The target is a phage virion morphogenesis protein from Bacteroidota.

Target sequence: MAKNFRDFARDLSRRMTDVERTIRRDVPVYLAVAWERMKDANFSAQGFVRGGTANPRWPPRKKETHLSKGKRILHSTGLLQNSVRFTPGNSQVRGWVDLGKVPYARVHNEGGAVHQNVMPFSRRTRGGTVQVRGFSRTLKFPARQYLGPSPDIFKAAQKDIADDVYGSSFWV

Starting binder, a 79-residue minibinder: MSKEFFEEFPEAMKKVFFKLQSVEFEKNGDEYIIRVKFHKKKLKKFYKKIQKEFGDKPNKGFDEKILKSLIKVLKKELK

Predicted starting complex, target first:
């Protein structure tokens, strides 16, 4: 603890430099954890959680149907939820999705239409294998926001940041 | 030093530092970004106010009354 004002001023100046370092290195880690927890809460509640409740709730999930063109669309909530990643970095956190696994992740979050070019393929039928010509179509998706702006993320991380980053050792 | 002081000063500084931080959301293509900012100009403004109030007494020791006044100044500057 500083004994006089001159010592306090030097200590606080050092603390300011330390705060800038913690914002670059440490705070993003806590925000990433908090953001991931909120993402999981959004899927559990089937809606974007704000203040402890989902509002609005996502549109009810229609049973996924296999496309009549012989390809299965794997956009279940479990696959999408497990493909959302949070990468802490220098003064930031990236929230992203493995697009190789879930190519329509953005459209699921925001809603909208996607133009799809379907390549020619073979399909099994009762009478044997049939060749299906390539075609184009528009897929429409309701919005099911799992990622977005939320003041709750920083609020949820606040206690852990205060205890671990700005704890008693930081003020020594 | 009283027990209340040792608890009060760290809590006041935590509140100050949380008021100096903010987050901004950014959308970049298919990704979302939370950027963390530190508003160090507000802390420098606090330094200048502390120097103005206590600068003619640089070696004056801290007692409980002075430290409580310092915590009040800290809280006031960050409103």
């Amino acid at each position: 603890m500083a004994k006089n004002f001159r010592d306090f001023a030097r200590d606080l100046s050092r603390r300011m430099t330390d705060v800038e370092r913690t914002i670059r290195r440490d705070v993003p880690v806590y925000l990433a954890v908090a953001w991931e927890r909120m993402k999981d809460a959004n899927f559990s509640a089937q809606g974007f959680v704000r203040g402890g409740t989902a509002n609005p709730r996502w549109p009810p999930r229609k049973k996924e149907t296999h496309l009549s063109k012989g390809k299965r669309i794997l956009h279940s909530t479990g696959l999408l939820q497990n493909s959302v990643r949070f990468t802490p970095g220098n003064s930031q956190v990236r929230g992203w999705v493995d697009l190789g696994k879930v190519p329509y992740a953005r459209v699921h979050n925001e809603g909208g239409a996607v133009h799809q070019n379907v390549m020619p393929f073979s399909r099994r039928t009762r009478g044997g294998t049939v060749q299906v010509r390539g075609f184009s179509r528009t897929l429409k998706f309701p919005a099911r926001q799992y990622l977005g702006p939320s003041p709750d993320i920083f609020k949820a991380a606040q206690k852990d940041i205060a205890d671990d980053v700005y704890g008693s050792s930081f003020w020594v | 030093m009283s027990k209340e002081f040792f608890e009060e000063f760290p809590e006041a500084m935590k509140k100050v530092f949380f008021k100096l931080q903010s987050v901004e959301f950014e959308k970049n293509g298919d990704e979302y970004i939370i950027r963390v900012k530190f508003h160090k100009k507000k802390l420098k403004k606090f330094y200048k106010k502390i120097q103005k109030e206590f600068g003619d007494k640089p070696n004056k020791g801290f007692d409980e009354k002075i430290l409580k006044s310092l915590i009040k100044v800290l809280k006031k500057e960050l409103k």

Binding was never measured, and all structures and outcomes here are computed predictions.

## Trial 1: position 23

Leucine went in place of Val23, which lay on the binder's first strand against target Phe154. On this prediction, the mutation would make binding no different, so the starting design remained the reference. Leucine kept that contact and reached target Leu31, apparently finding room but no benefit.

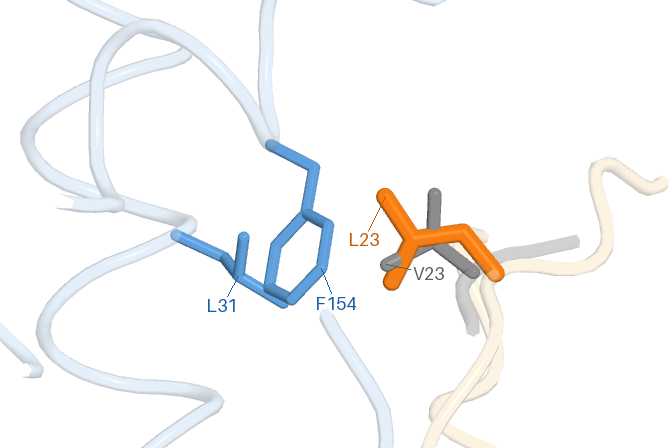
Leucine in place of Val23 beside target Leu31 and Phe154, with the old side chain gray, the new one orange and target residues blue. These views use one predicted model apiece and draw its polar contacts as dashes; the discussion ignores those that don't recur across predictions.

## Trial 2: position 58

Leucine went in place of Pro58, a binder loop residue that rested on target Arg6 and hydrogen-bonded to its backbone. For this variant, predicted affinity held steady, and the reference stayed. Leucine traded Arg6 for target Phe5, while binder Phe54 lost contact with that ring. The gains and losses may have cancelled.

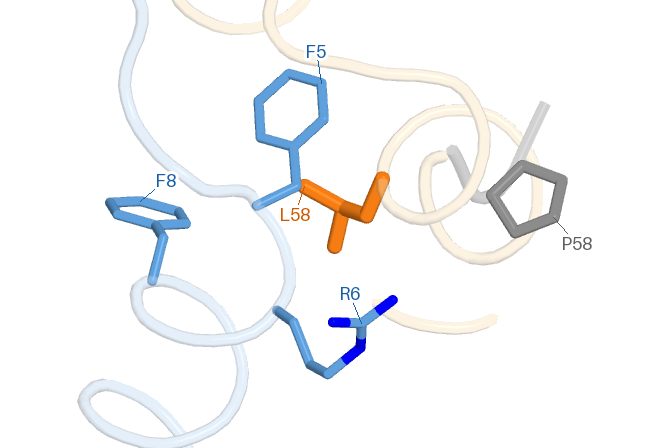
Leucine in place of Pro58, with target Phe5, Arg6 and Phe8.

## Trial 3: positions 35, 36 and 70

The binder received lysine in place of Arg35, phenylalanine in place of Val36 and asparagine in place of Leu70. Arg35 had hydrogen-bonded to target Gln92, Val36 had touched target Ile23, Val27 and Ser91, and Leu70 had met target Phe8.

The computed verdict was detrimental, and the mutations were dropped. The binder shifted, the Gln92 bond disappeared and Asn70 found no lasting partner. Phe36 retained a backbone bond to target Ser91, but its bulk may have disturbed the fit.

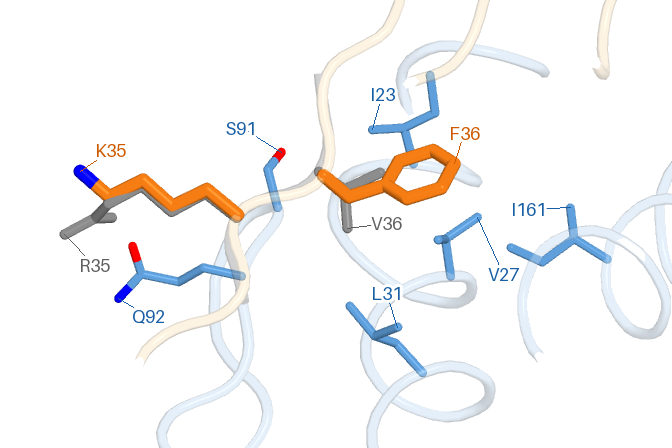
Phenylalanine in place of Val36 and lysine in place of Arg35, with target Ile23, Val27, Leu31, Ser91, Gln92 and Ile161.

## Trial 4: positions 10, 35 and 70

This trial put leucine in place of Pro10, lysine in place of Arg35 and isoleucine in place of Leu70. Binder Pro10 had only grazed target Trp171, while the other two met target Gln92 and Phe8, respectively.

The binder's modelled hold was unchanged, and the reference stood. Leu10 settled against Trp171, and Ile70 turned to target Phe5. The Gln92 bond was lost again, which suggests that its loss alone did not explain trial 3.

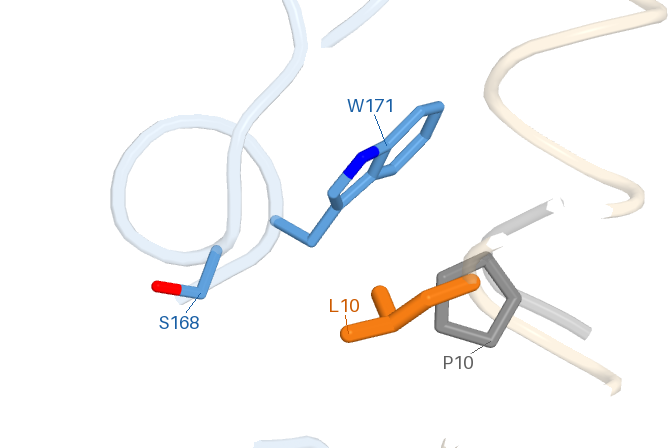
Leucine in place of Pro10, with target Ser168 and Trp171.

## Trial 5: positions 18, 54 and 58

The binder took valine in place of Phe18, isoleucine in place of Phe54 and valine in place of Pro58. Phe18, on its first helix, had touched target Phe154, Gln158, Ile161 and Ala162. Phe54, on its second, had met target Phe5, and Pro58 had met target Arg6.

Once these mutations were introduced, the design became a tighter predicted binder and the new reference. Val18 exchanged Phe154 for target Tyr166, and Ile54 kept Phe5. Val58 added a backbone hydrogen bond to Phe5, plausibly using the amide hydrogen that proline lacks. Smaller side chains may also have fitted better, but no mutation was tested alone.

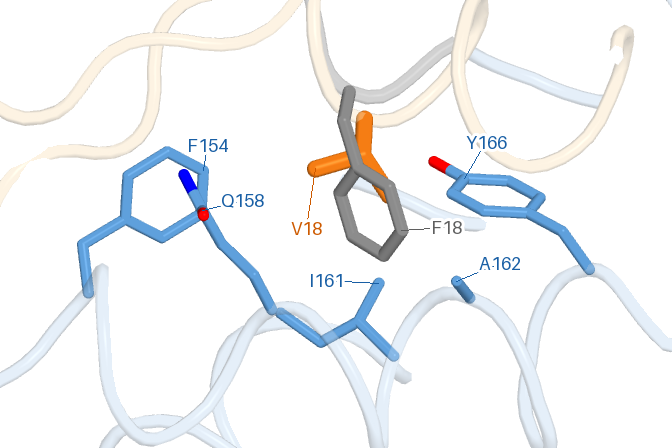
Valine in place of Phe18, with target Phe154, Gln158, Ile161, Ala162 and Tyr166.

## Trial 6: positions 29, 33 and 62

Aspartate went in place of Gly29, threonine in place of Ile33 and tyrosine in place of Phe62. Binder Gly29 had brushed target Arg106, Ile33 had lain against target Gln92, and Phe62 had covered target Ala2 through Phe5, plus Phe8.

Predicted affinity was maintained relative to the reference, which stayed. Asp29 remained peripheral, and Thr33 kept Gln92. Tyr62 had no stable target contact, and the contacts do not explain why that loss was tolerated.

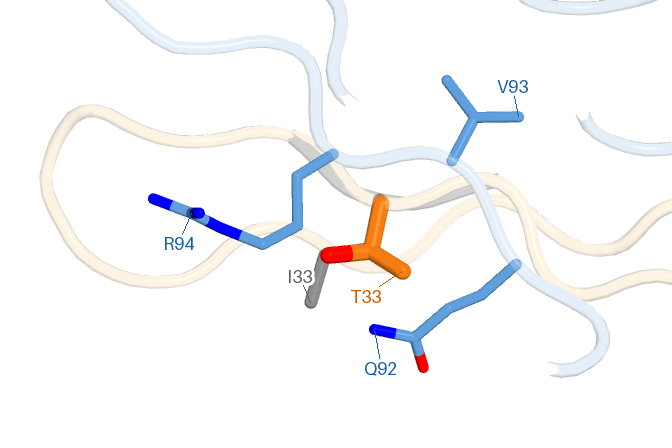
Threonine in place of Ile33, with target Gln92, Val93 and Arg94.

## Trial 7: position 23

Glycine went in place of Val23, the binder's strand contact with target Phe154. On this prediction, binding would be no different, and valine was retained. Glycine scarcely reached the ring, while binder Phe25 gained target Trp35. The side chain at position 23 seemed to contribute little.

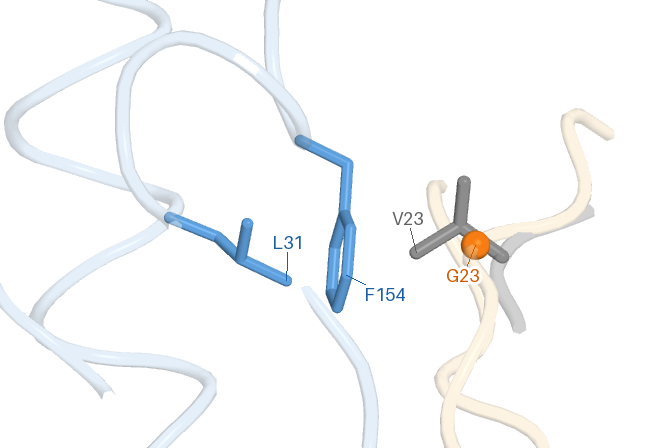
Glycine in place of Val23, with target Leu31 and Phe154.

## Trial 8: positions 13, 18 and 47

This variant had arginine in place of Met13, proline in place of Val18 and arginine in place of Tyr47. Binder Met13 had touched target Trp171, and Val18 the target helix from Gln158 to Tyr166. Tyr47 had lain on target Leu12, Ser13 and Met16, hydrogen-bonding to the Ala9 backbone.

Predicted affinity declined sharply, and the variant was discarded. All three new residues made only glancing contact. The arginines brought charge to largely nonpolar surfaces, and proline could have distorted the binder's helix. Any of these might have contributed.

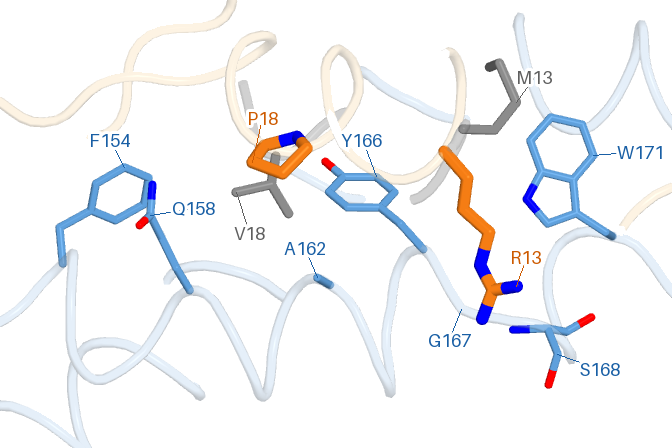
Proline in place of Val18 and arginine in place of Met13, with target Phe154, Gln158, Ala162, Tyr166, Gly167, Ser168 and Trp171.

## Trial 9: position 17

Isoleucine went in place of Phe17, which reached from the binder's first helix to target Met16, Val19, Tyr166, Phe170 and Trp171. The computed verdict was beneficial, and this became the reference.

Isoleucine gave up Met16 and Phe170 but kept the rest. Elsewhere, binder Gln21 gained target Phe154, and binder Val23 gained target Leu31. A compact hydrophobic side chain may have let its neighbours seat better in this aromatic region.

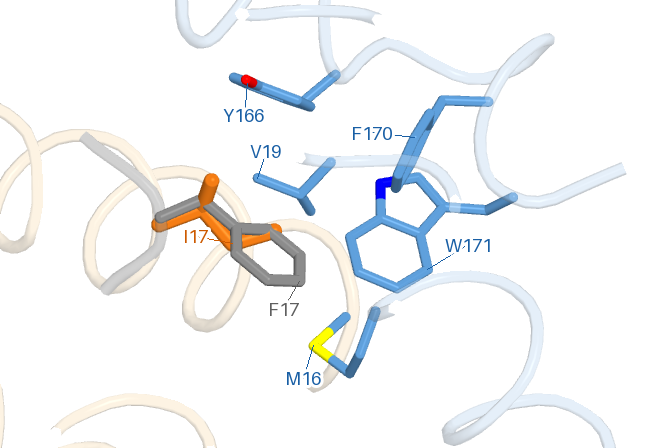
Isoleucine in place of Phe17, with target Met16, Val19, Tyr166, Phe170 and Trp171.

## Trial 10: positions 10, 58 and 62

The binder received tryptophan in place of Pro10, phenylalanine in place of Val58 and tyrosine in place of Phe62. Pro10 had touched target Trp171, Val58 had bonded to the backbone of target Phe5 and Arg6, and Phe62 had covered the target's N-terminus.

The modelled hold loosened greatly, so the reference stood. Trp10 added target Phe8, but Phe58 lost the backbone bonds and Tyr62 disengaged. Since Tyr62 was tolerated in trial 6, crowding by the other new rings, or by the combination, seemed likelier than tyrosine alone.

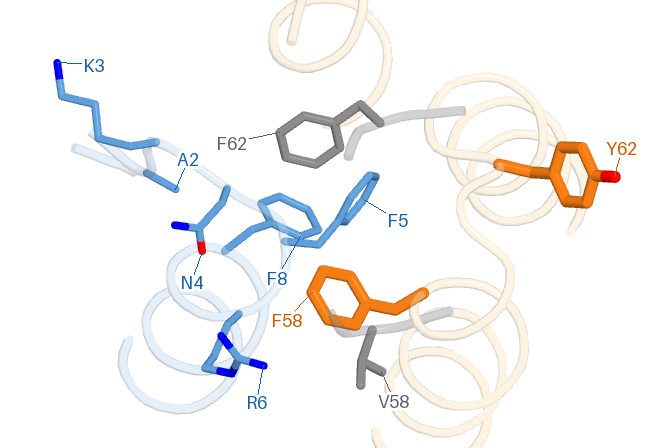
Phenylalanine in place of Val58 and tyrosine in place of Phe62, with target Ala2, Lys3, Asn4, Phe5, Arg6 and Phe8.

## Trial 11: position 13

Tyrosine went in place of Met13, a binder helix residue touching target Met16 and Trp171. Once it was introduced, the design became a much weaker predicted binder, and methionine stayed.

Tyrosine kept Trp171 but swapped Met16 for target Leu12. Binder Ile17 lost Trp171, and binder Tyr47 lost its bond to target Ala9. The rigid ring probably disrupted packing that a flexible, nonpolar methionine could accommodate.

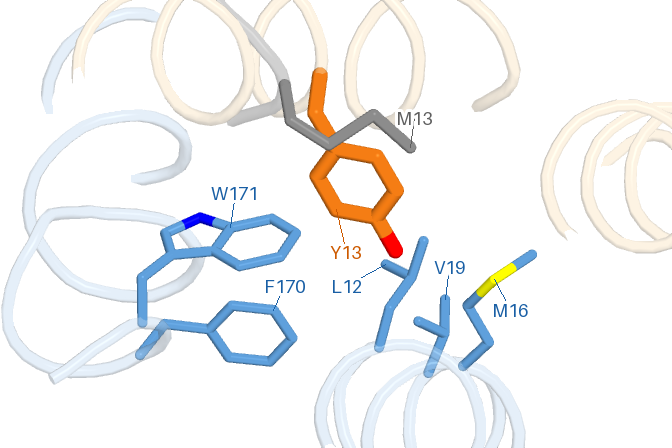
Tyrosine in place of Met13, with target Leu12, Met16, Val19, Phe170 and Trp171.

## Trial 12: positions 21, 25 and 43

Methionine went in place of Gln21, tyrosine in place of Phe25 and isoleucine in place of Leu43. Binder Gln21 had touched target Ile23 and Phe154 and hydrogen-bonded to Tyr166. Phe25 had covered target Pro149, Ser150 and Ile153, and Leu43 had met target Met16.

Predicted affinity decreased against the reference, which was kept. Met21 added target Val27 but lost the hydrogen bond. Tyr25 bonded to the Ser150 backbone but left Ile153, and Ile43 only skimmed Met16. The gains apparently failed to offset the losses.

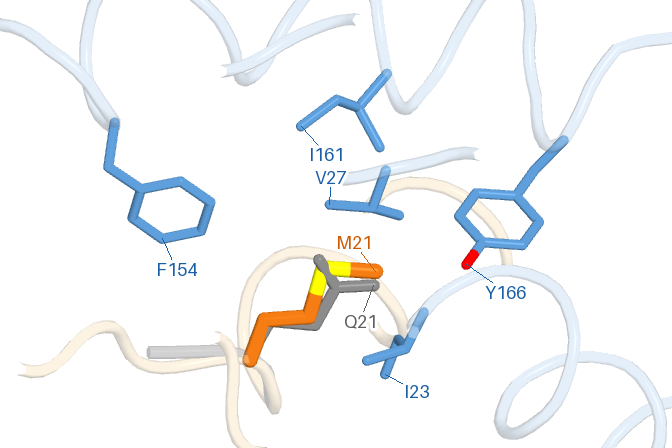
Methionine in place of Gln21, with target Ile23, Val27, Phe154, Ile161 and Tyr166.

## Trial 13: positions 9, 23 and 38

This trial put methionine in place of Phe9, isoleucine in place of Val23 and asparagine in place of Phe38. These binder residues had touched, in turn, target Phe8 and Leu12, Leu31 and Phe154, and Val19 and Ile23.

On this prediction, the mutations would weaken binding, and none was kept. Met9 lost Leu12, and Asn38 lost Val19, while the isoleucine preserved valine's contacts. Removing the aromatic rings from these nonpolar patches was the likelier cause.

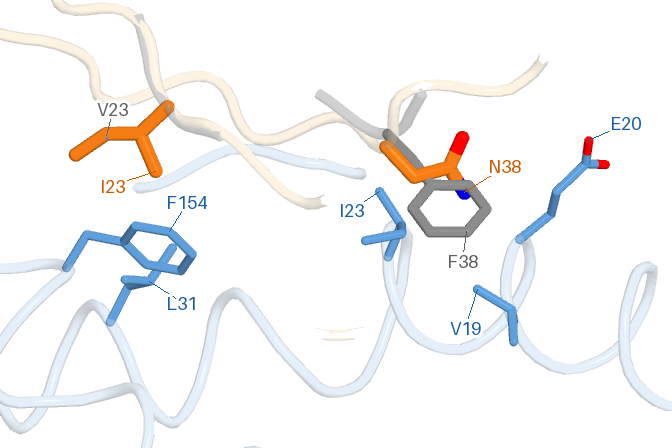
Asparagine in place of Phe38 and isoleucine in place of Val23, with target Val19, Glu20, Ile23, Leu31 and Phe154.

## Trial 14: positions 34, 54 and 59

The binder took methionine in place of Ile34, valine in place of Ile54 and glutamate in place of Asn59. Ile34, on its second strand, had touched target Trp35 and Ile153 and paired with the Val93 backbone. Ile54 had met target Phe5, and Asn59 had hydrogen-bonded to target Arg6.

For this variant, predicted affinity declined, leaving the reference in place. Met34 kept its partners and added target Leu31, but Val54 and Glu59 both lost steady contact. A poorer grip near the target's N-terminus may have been responsible.

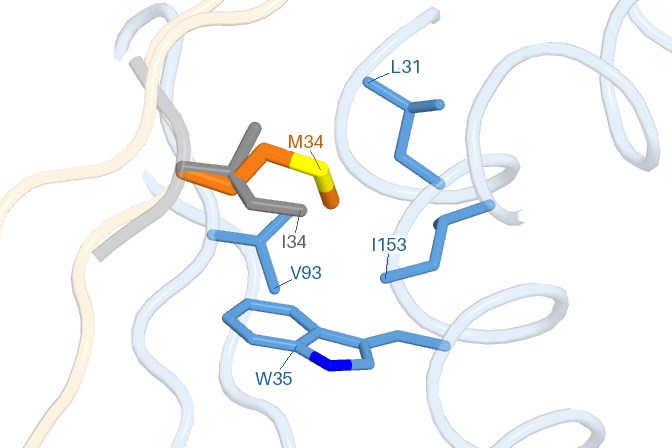
Methionine in place of Ile34, with target Leu31, Trp35, Val93 and Ile153.

## Trial 15: position 23

Leucine was tried again in place of Val23, which now touched target Leu31 and Phe154. The computed verdict was inconsequential, and valine stayed. Leucine gained target Ile153 as binder Ile34 lost it, suggesting that packing was merely redistributed.

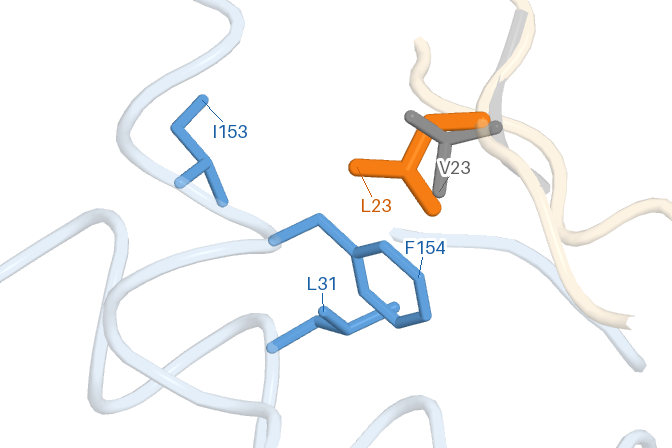
Leucine in place of Val23, with target Leu31, Ile153 and Phe154.

## The overall best design

The best design came from trial 9 and was predicted to bind far better than the start, with a confidently modelled interface. It carried isoleucine in place of Phe17, valine in place of Phe18, isoleucine in place of Phe54 and valine in place of Pro58.

Final sequence: MSKEFFEEFPEAMKKVIVKLQSVEFEKNGDEYIIRVKFHKKKLKKFYKKIQKEIGDKVNKGFDEKILKSLIKVLKKELK

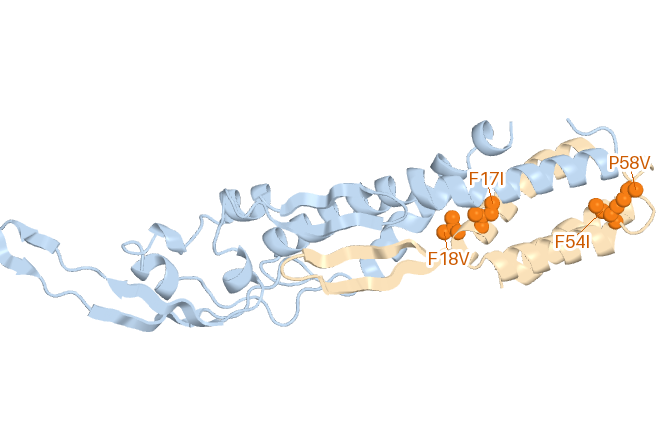
The final complex, with the target pale blue, the binder pale orange and side chains that differ from the start as orange spheres.

## What the target wants

The predictions favored well-fitted hydrophobic side chains over added bulk. On the binder's first helix, the clearest preferences were flexible methionine at 13 and compact isoleucine at 17, both facing target Trp171.

Support for other positions came from combined mutations. Binder Val18 suited the target helix around Ile161, while Ile54, Val58 and Asn59 held target Phe5 and Arg6 through packing and hydrogen bonds. Binder Phe9, Phe25, Phe38, Leu43 and Tyr47 supplied nonpolar cover, and Gln21 bonded to target Tyr166. Binder Tyr32, Ile34 and Val36 paired by backbone with the target from Ser91 to Gly95. Binder position 23 tolerated both glycine and leucine.

The predictions argued against tyrosine at binder position 13. Less certainly, they disfavored proline at 18, arginine at 13 or 47, large rings at 10, 36 or 58, and asparagine at 38.